User: What chemical problem does the RNA-binding protein Hfq from Microvirga pose for a nanobody?

Reply: The site is a set of strands and a short loop where greasy side chains lie among polar ones. A binder has to cover the former while finding partners for the polar groups it buries. All structures and effects on binding here are computed, so they may be mistaken.

User: The target is: MSAQSPATIQDVFLKHLRDNKLDVTMFLVNGIKLQGQVRQFVDFTVLLVQGSGTQVVYKHAISAINPAEPI

The starting nanobody is: QVQLVESGGGLVQAGGSLRLSCAASESLSVLSNVGWFRQAPGPEREFVATIWFDDDTIYYRNSVKGRFTISRDNAKNTVYLQMNNMKPEDTAVYYCAAQGRSSSSKSLEYDYWGQGTQVTVSS

Computed backbone of the complex, before any changes:
């Protein structure tokens, strides 16, 4: 017997950002600001694209993600 | 290469105010941002607030929103933290930290740290 949780609001939000290639501002728990687009995300990480570069950010290090345009 | 020096710490009654200063040894134009951190007895420094100089983006930890204000004075190479309505849980050593402009585009760390200033809030 298995129970599955519904998709989290976080997962729905990240999927929307990725699928629509929205520009985002990401604030880390230490206050650092990153800007880019969500390319992909998995259980514990988000892949952020910044121009031609990419960066892996661990979800536990993220404090907030703000899209540049209203959703 | 950039030195940061905090000042303005001290003893204050609960509900009172203090203003901290973070003086940089060079123009703020060589920095991308300055942040404030604090450390109470315990293992880790806690983020408080940051200001980003290109667009004046300001970000606060939730527990200080509405009570603390970060600002800057370019002529004095100084960033301020105005702390109002202070509570005993604000008691800590406060540090300022900065990222250098030339290295900050993908860095997840701060390049420069001050030595800290003690803030004590009595009940």
């Amino acid at each position: 017997m298995s129970a599955q949780s519904p998709a989290t609001i976080q997962d729905v939000f990240l999927k929307h950002l990725r699928d629509n290639k929205l520009d985002v501002t990401m604030f880390l728990v230490n206050g650092i600001k990153l800007q880019g687009q969500v390319r992909q995300f998995v259980d514990f990480t988000v892949l952020l694209v910044q121009g031609s570069g990419t960066q892996v950010v661990y979800k536990h290090a993220i404090s907030a993600i703000n899209p540049a345009e209203p959703i | 290469q950039v030195q940061l020096v905090e000042s303005g710490g001290g003893l204050v009654q609960a509900g009172g105010s203090l203003r901290l200063s973070c003086a940089a040894s060079e123009s703020l134009s060589v920095l991308s941002n300055v942040g404030w951190f604090r450390q109470a007895p315990g293992p880790e420094r806690e983020f408080v607030a940051t200001i980003w100089f290109d667009d004046d983006t300001i970000y606060y930890r939730n527990s200080v929103k509405g009570r603390f204000t970060i600002s800057r004075d370019n002529a004095k190479n100084t960033v301020y933290l105005q702390m109002n309505n202070m509570k005993p849980e604000d008691t800590a050593v406060y540090y300022c930290a900065a990222q250098g402009r030339s290295s900050s585009s993908k860095s997840l760390e701060y390049d420069y740290w001050g030595q800290g200033t003690q803030v004590t809030v009595s009940s």

How do they meet?

Reply: I number each chain sequentially, without an antibody scheme. The binder's framework residues Phe37 and Phe47 rest against target Asn30. Of its binding loops, CDR2 lies by target Phe27, Gly31, Ile32 and Lys33, while CDR3 reaches Leu34 and Gln55. Mutations are all in the binder, and each design is compared with the working design, the best so far.

User: What comes of asparagine in place of Thr50 in CDR2, with isoleucine in place of Leu108 in CDR3?

Reply: It ranks higher and becomes the working design. Thr50 only touches target Gly31, whereas Asn50 hydrogen-bonds to its backbone. Ile108 keeps target Leu34 and exchanges Gln55 for Leu28, a more hydrophobic partner. Either mutation could be responsible.

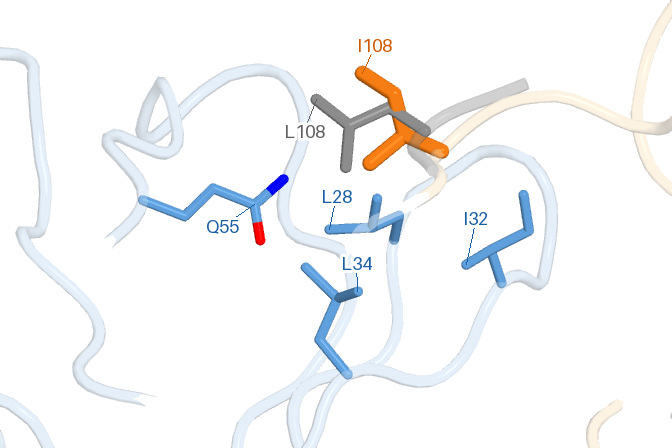
Isoleucine in place of Leu108 near target Leu28, Leu34 and Gln55, with the old side chain gray, the new one orange and target residues blue. The close-ups each come from a single predicted structure, whose polar contacts are dashed; the description keeps to bonds found in a majority of the models.

User: And asparagine in place of Asp55 in CDR2, with tyrosine in place of Ser107 in CDR3?

Reply: Predicted affinity falls sharply, and no reliable pose emerges. Asparagine lacks the charge for Asp55's salt bridge to target Lys33. Ser107 only grazes target Ile32 and Leu34, but a large ring may not fit there.

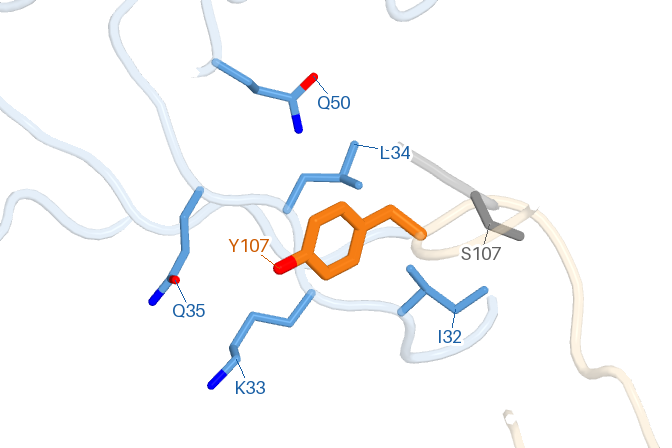
Tyrosine in place of Ser107, overlaid on the earlier pose near target Ile32 and Leu34.

User: How about tyrosine in place of Thr57 and valine in place of Tyr59, both in CDR2?

Reply: This ranks far lower, with its placement uncertain. Both original residues lean on target Phe27, and Tyr59 also hydrogen-bonds to target Ser63. Moving the bulk to position 57 may crowd Phe27.

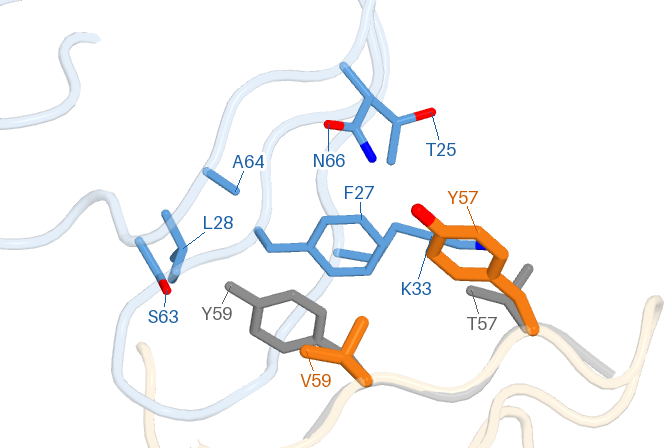
Tyrosine in place of Thr57 and valine in place of Tyr59, overlaid on the earlier pose near target Phe27 and Ser63.

User: What about asparagine in place of Tyr59, with leucine in place of Lys106 in CDR3?

Reply: Predicted affinity rises, and both are carried forward. Leu106 gives up lysine's hydrogen bonds to target Thr54 and Gln55 but spreads its packing to Leu48, Val49 and Gln50, a patch that plausibly suits an uncharged, greasy side chain. Asn59 lets go of target Ser63 and hardly meets Phe27.

Elsewhere, binder Trp52 gains a hydrogen bond to target Gly31's backbone, and binder Ser105 pairs backbones with target Gln35. The Asp55 salt bridge and Ile108's backbone bond to target Asn30 disappear, so the design improves without them.

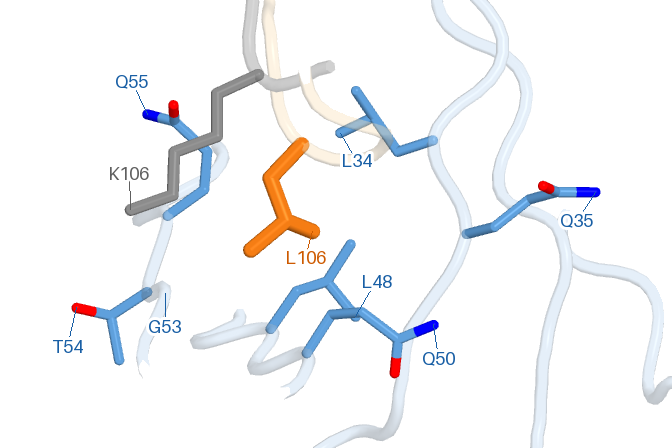
Leucine in place of Lys106 among target Leu48, Gln50, Gly53, Thr54 and Gln55.

User: Within CDR3, how do glutamine in place of Ser105 and tyrosine in place of Ile108 fare?

Reply: They rank much lower. Gln105 keeps the backbone pairing and hydrogen-bonds to target Gln35 and Gln50, but Tyr108 loses target Leu28 and Leu34, touching only Gln55. Exposed polar bonds probably cannot repay that lost hydrophobic packing.

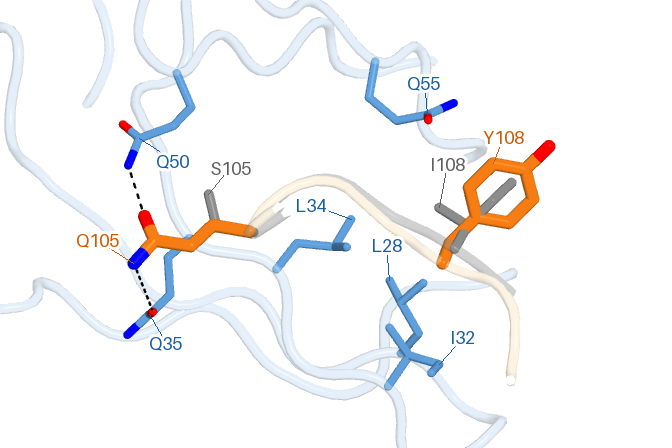
Glutamine in place of Ser105 and tyrosine in place of Ile108, with target Leu28, Leu34, Gln35, Gln50 and Gln55.

User: Suppose we take leucine in place of Trp52 in CDR2 and histidine in place of Ser105?

Reply: Predicted affinity falls steeply, and the pose is unresolved. Trp52 covers target Ile32 and Lys33 while bonding to Gly31's backbone. Leucine offers neither the broad ring nor its NH donor, though His105 may share the blame.

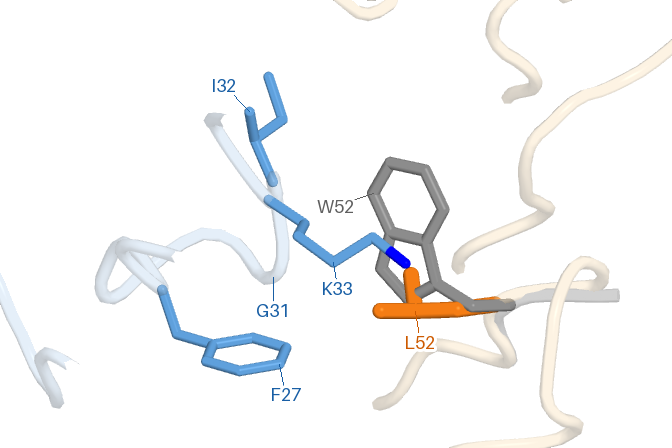
Leucine in place of Trp52, overlaid on the earlier pose beside target Gly31, Ile32 and Lys33.

User: What follows from valine in place of Ile108 and serine in place of Tyr110, also in CDR3?

Reply: The design ranks far lower and has no dependable pose. Tyr110 bonds to target Asn30's backbone and lies against Ile32, a span serine is unlikely to cover. Valine also trims the side chain that meets target Leu28 and Leu34.

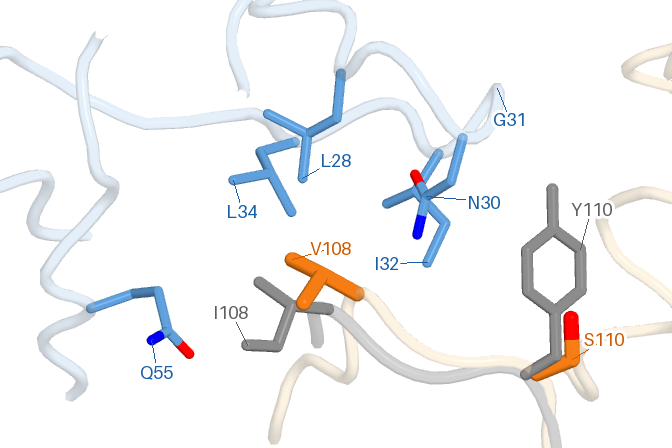
Valine in place of Ile108 and serine in place of Tyr110, overlaid on the earlier pose near target Leu28, Asn30, Ile32 and Leu34.

User: And threonine in place of Asn50, with arginine in place of Ile108?

Reply: There is a large fall in predicted affinity, with no trustworthy pose. Threonine probably forfeits the bond to target Gly31, and arginine would bring a charge to the target's leucines.

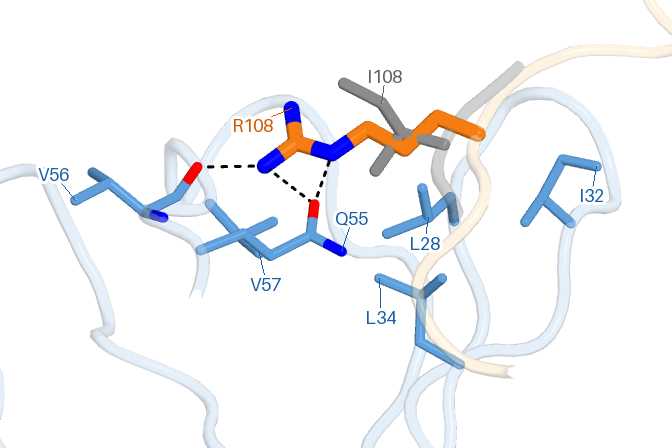
Arginine in place of Ile108, with target Leu28, Leu34 and Gln55.

User: What happens with tyrosine in place of Asn59 and isoleucine in place of Ser105?

Reply: That ranks much lower. Tyr59 regains target Phe27 and Ser63, and the salt bridge to Lys33 and Ile108's bond to Asn30 return. However, Ile105 touches only target Gln50, and the backbone pairing with Gln35 is gone. That pairing may matter more than the recovered contacts.

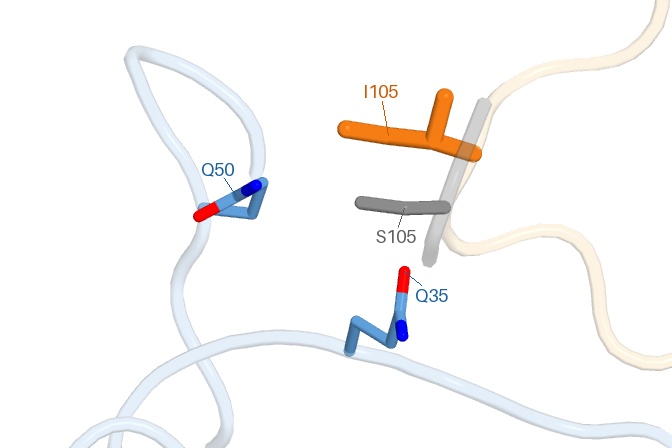
Isoleucine in place of Ser105 near target Gln35 and Gln50.

User: How about glutamate in place of Gln99 in CDR3, with glycine in place of Ser105?

Reply: Predicted affinity falls a long way, and the binder finds no clear position. Gln99 rests on target Ile32, where a charge could be costly to bury. Glycine may also loosen the backbone that pairs with target Gln35.

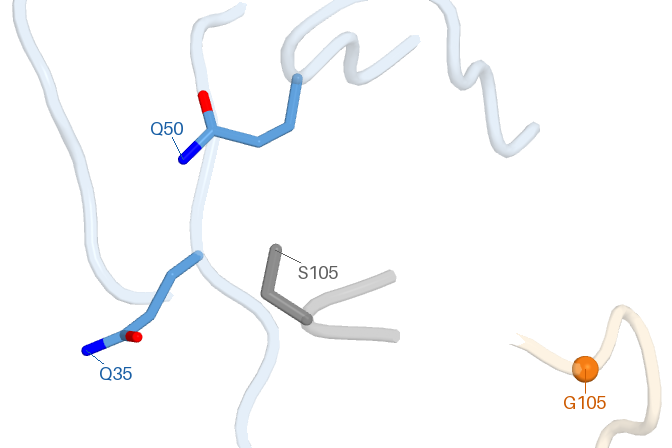
Glycine in place of Ser105, overlaid on the earlier pose by target Gln35 and Gln50.

User: And valine in place of Gln99, with glycine in place of Glu109 in CDR3?

Reply: It ranks far lower, without a convincing pose. Valine may be too short to reach target Ile32 as Gln99 does. Glu109 merely brushes that residue, so any harm from glycine more likely comes through loop flexibility.

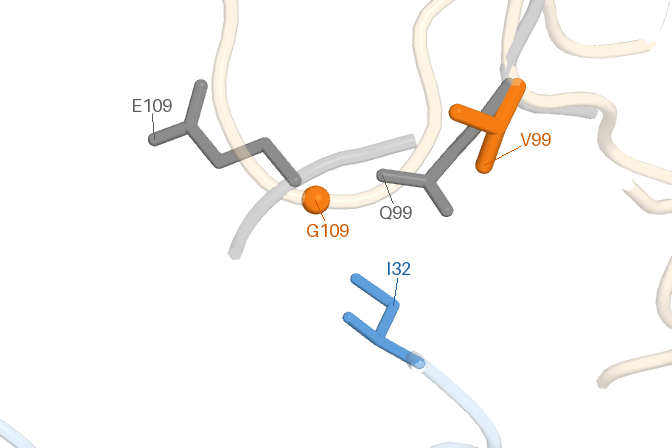
Valine in place of Gln99 and glycine in place of Glu109, overlaid on the earlier pose near target Ile32.

User: What of phenylalanine in place of Asn59 and asparagine in place of Ser105?

Reply: The pair ranks lower. Phe59 meets target Phe27, and Asn105 keeps the backbone pairing with target Gln35 but lacks serine's extra bond to that backbone. The added aromatic contact brings no net benefit in this combination.

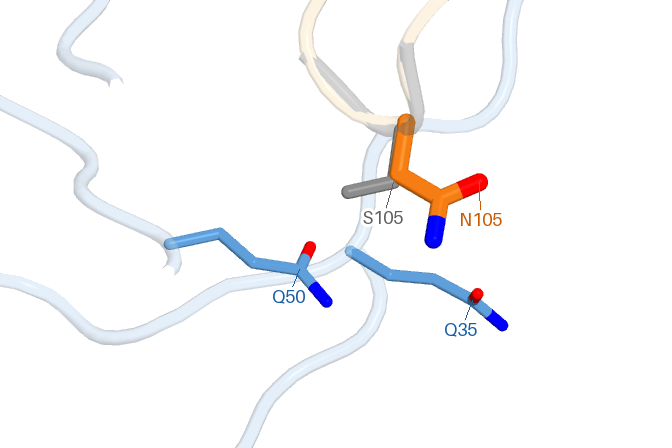
Asparagine in place of Ser105 beside target Gln35 and Gln50.

User: What about leucine in place of Ile108 and aspartate in place of Tyr110?

Reply: Predicted affinity falls heavily, and the binder adopts a different pose. Leu108 now touches target Ser2, Ala7 and Lys15, while Asp110 forms a salt bridge with Lys15 near the like-charged Asp19. Since the starting design holds the original site with Leu108, losing tyrosine's grip on target Asn30 and Ile32 seems the likelier cause.

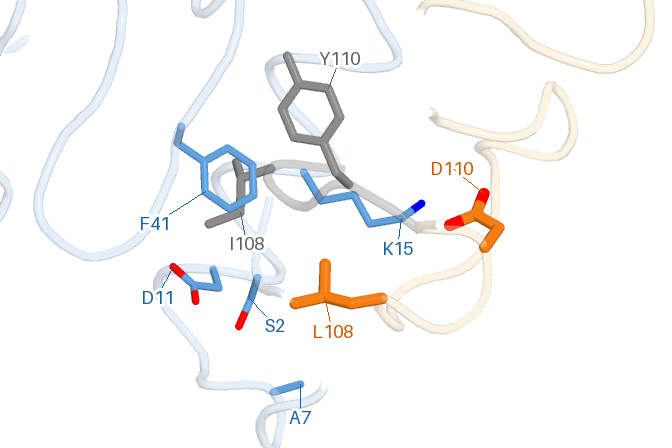
Leucine in place of Ile108 and aspartate in place of Tyr110, with the old binder overlaid on the new pose near target Ser2, Ala7 and Lys15.

User: How do asparagine in place of Gly100 in CDR3 and valine in place of Ser105 do?

Reply: They rank higher, giving a new working design. Val105 loses serine's extra hydrogen bond but keeps the backbone pairing with target Gln35 and packs against both Gln35 and Gln50. Valine favors strand conformations, which may help, although the larger isoleucine lost this pairing in its design with Tyr59. Position 100 has no lasting target contact before or after, but could affect loop shape.

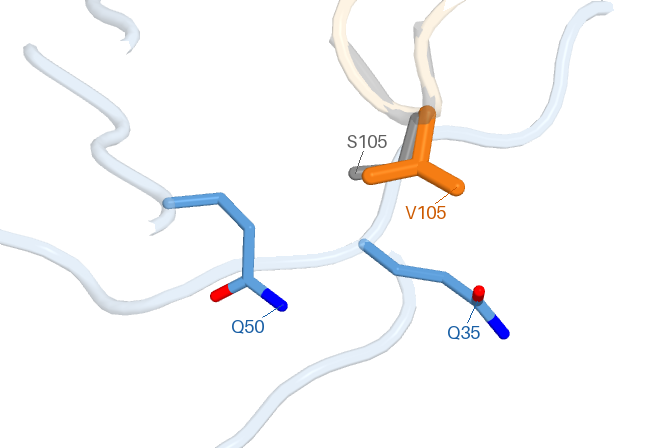
Valine in place of Ser105 against target Gln35 and Gln50.

User: And lysine in place of Ser32 in CDR1, with serine in place of Glu109?

Reply: Predicted affinity is essentially unchanged, so the working design stays. Binder position 32 remains clear of the target, and Ser109 skims target Ile32 as glutamate does. The salt bridge to target Lys33 and Ile108's bond to Asn30 reappear without evident gain.

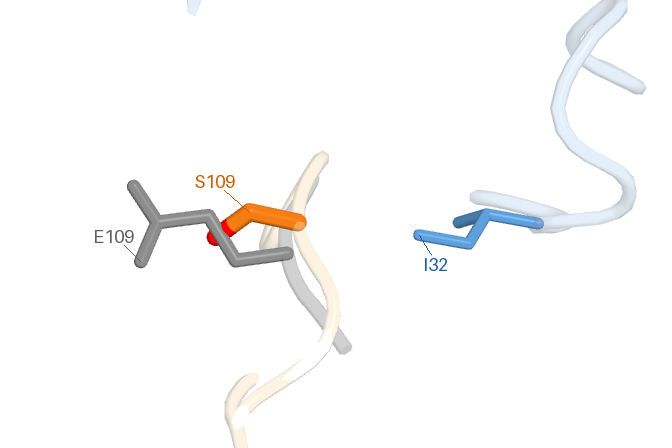
Serine in place of Glu109 near target Ile32.

User: What comes of threonine in place of Asn50 and tyrosine in place of Asn59?

Reply: Together they rank much lower. Thr50 touches target Gly31 without bonding to its backbone. Tyr59 bonds to target Ser63 and the Lys33 salt bridge returns, but these apparently do not compensate.

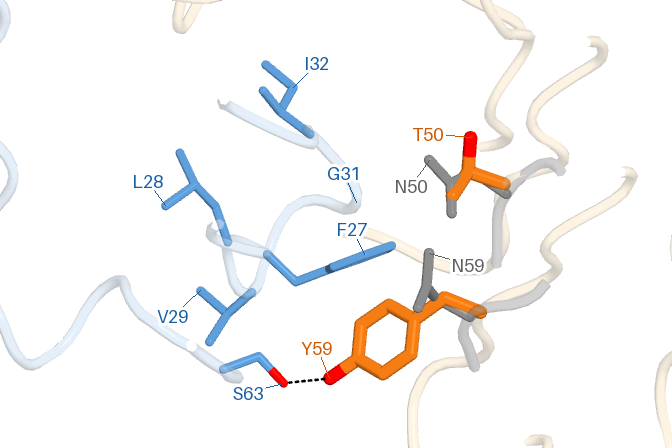
Threonine in place of Asn50 and tyrosine in place of Asn59, near target Phe27, Gly31 and Ser63.

User: And tyrosine in place of Asn59, with leucine in place of Ile108?

Reply: Predicted affinity falls markedly. Tyr59 packs against target Phe27, while Leu108 keeps Leu34 and Gln55 but misses Leu28. Isoleucine's branching seems to fit those leucines better. Tyrosine may cost something too, though its contacts do not show why.

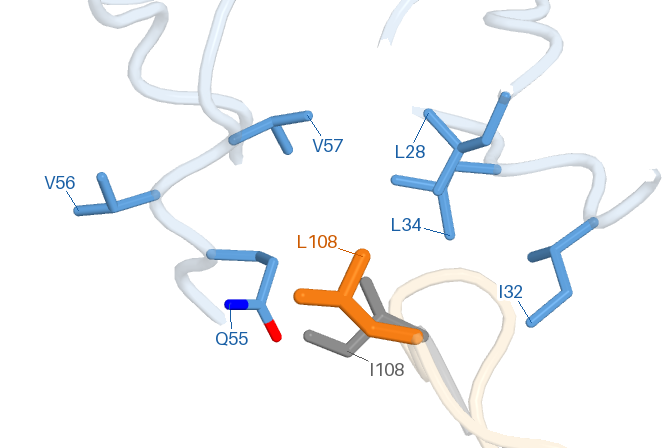
Leucine in place of Ile108 near target Leu28, Leu34 and Gln55.

User: How about threonine in place of Asn50 and serine in place of Val105?

Reply: This one ranks lower. The hydrogen bond from position 50 to target Gly31 goes again. Ser105 recovers its extra bond to target Gln35 but loses contact with Gln50. Either loss could explain the result.

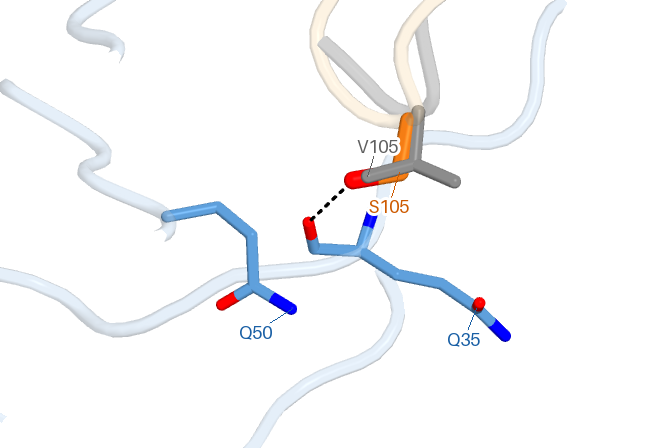
Serine in place of Val105 beside target Gln35 and Gln50.

User: What about tryptophan in place of Leu106 and arginine in place of Ile108?

Reply: The design ranks far lower. Trp106 covers the same patch as leucine and adds a backbone bond to target Gln55. Arg108 bonds to target Gln55 and Val56's backbone but abandons Leu28 and Leu34, and binder Val105 loses target Gln50. Again, polar bonds seem a poor exchange for hydrophobic packing.

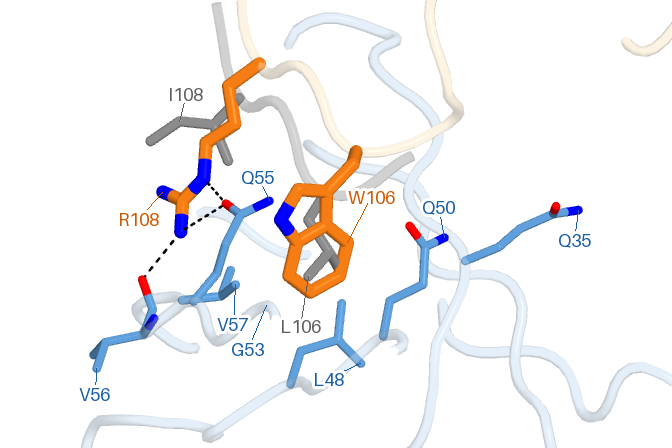
Tryptophan in place of Leu106 and arginine in place of Ile108, near target Leu48, Gln50, Gln55 and Val56.

User: Which design is best overall?

Reply: The one carrying Asn50, Asn59, Asn100, Val105, Leu106 and Ile108. It ranks far higher than the start, and its interface is predicted with confidence. Its sequence is: QVQLVESGGGLVQAGGSLRLSCAASESLSVLSNVGWFRQAPGPEREFVANIWFDDDTINYRNSVKGRFTISRDNAKNTVYLQMNNMKPEDTAVYYCAAQNRSSSVLSIEYDYWGQGTQVTVSS

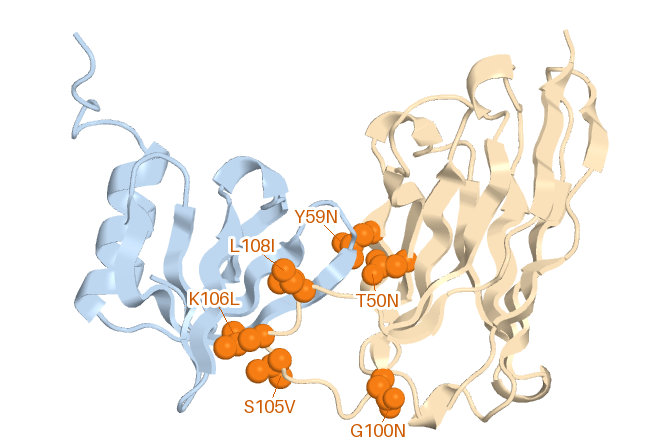
The whole final complex, with the target pale blue, the binder pale orange and side chains that differ from the start as orange spheres.

User: So what does this target want from a binder?

Reply: The predictions favor compact hydrophobic side chains in CDR3: Ile108 on target Leu28 and Leu34, Leu106 on the patch from Leu48 to Gln55, and Val105 against Gln35 and Gln50, with its backbone paired to Gln35.

They also favor hydrogen bonds to the target's backbone, from binder Asn50 and Trp52 to Gly31 and from Tyr110 to Asn30. Those two rings and binder Gln99 cover target Ile32. Binder Phe37 and Phe47 sit against target Asn30, and Thr57 rests on target Phe27.

The predictions disfavor charged or aromatic residues at binder position 108, small replacements for Trp52 or Tyr110, glycine at 105 or 109, and a ring back at 59. Regaining the salt bridge to target Lys33 brings no clear reward. Because the mutations come in pairs, each single-position preference remains an inference.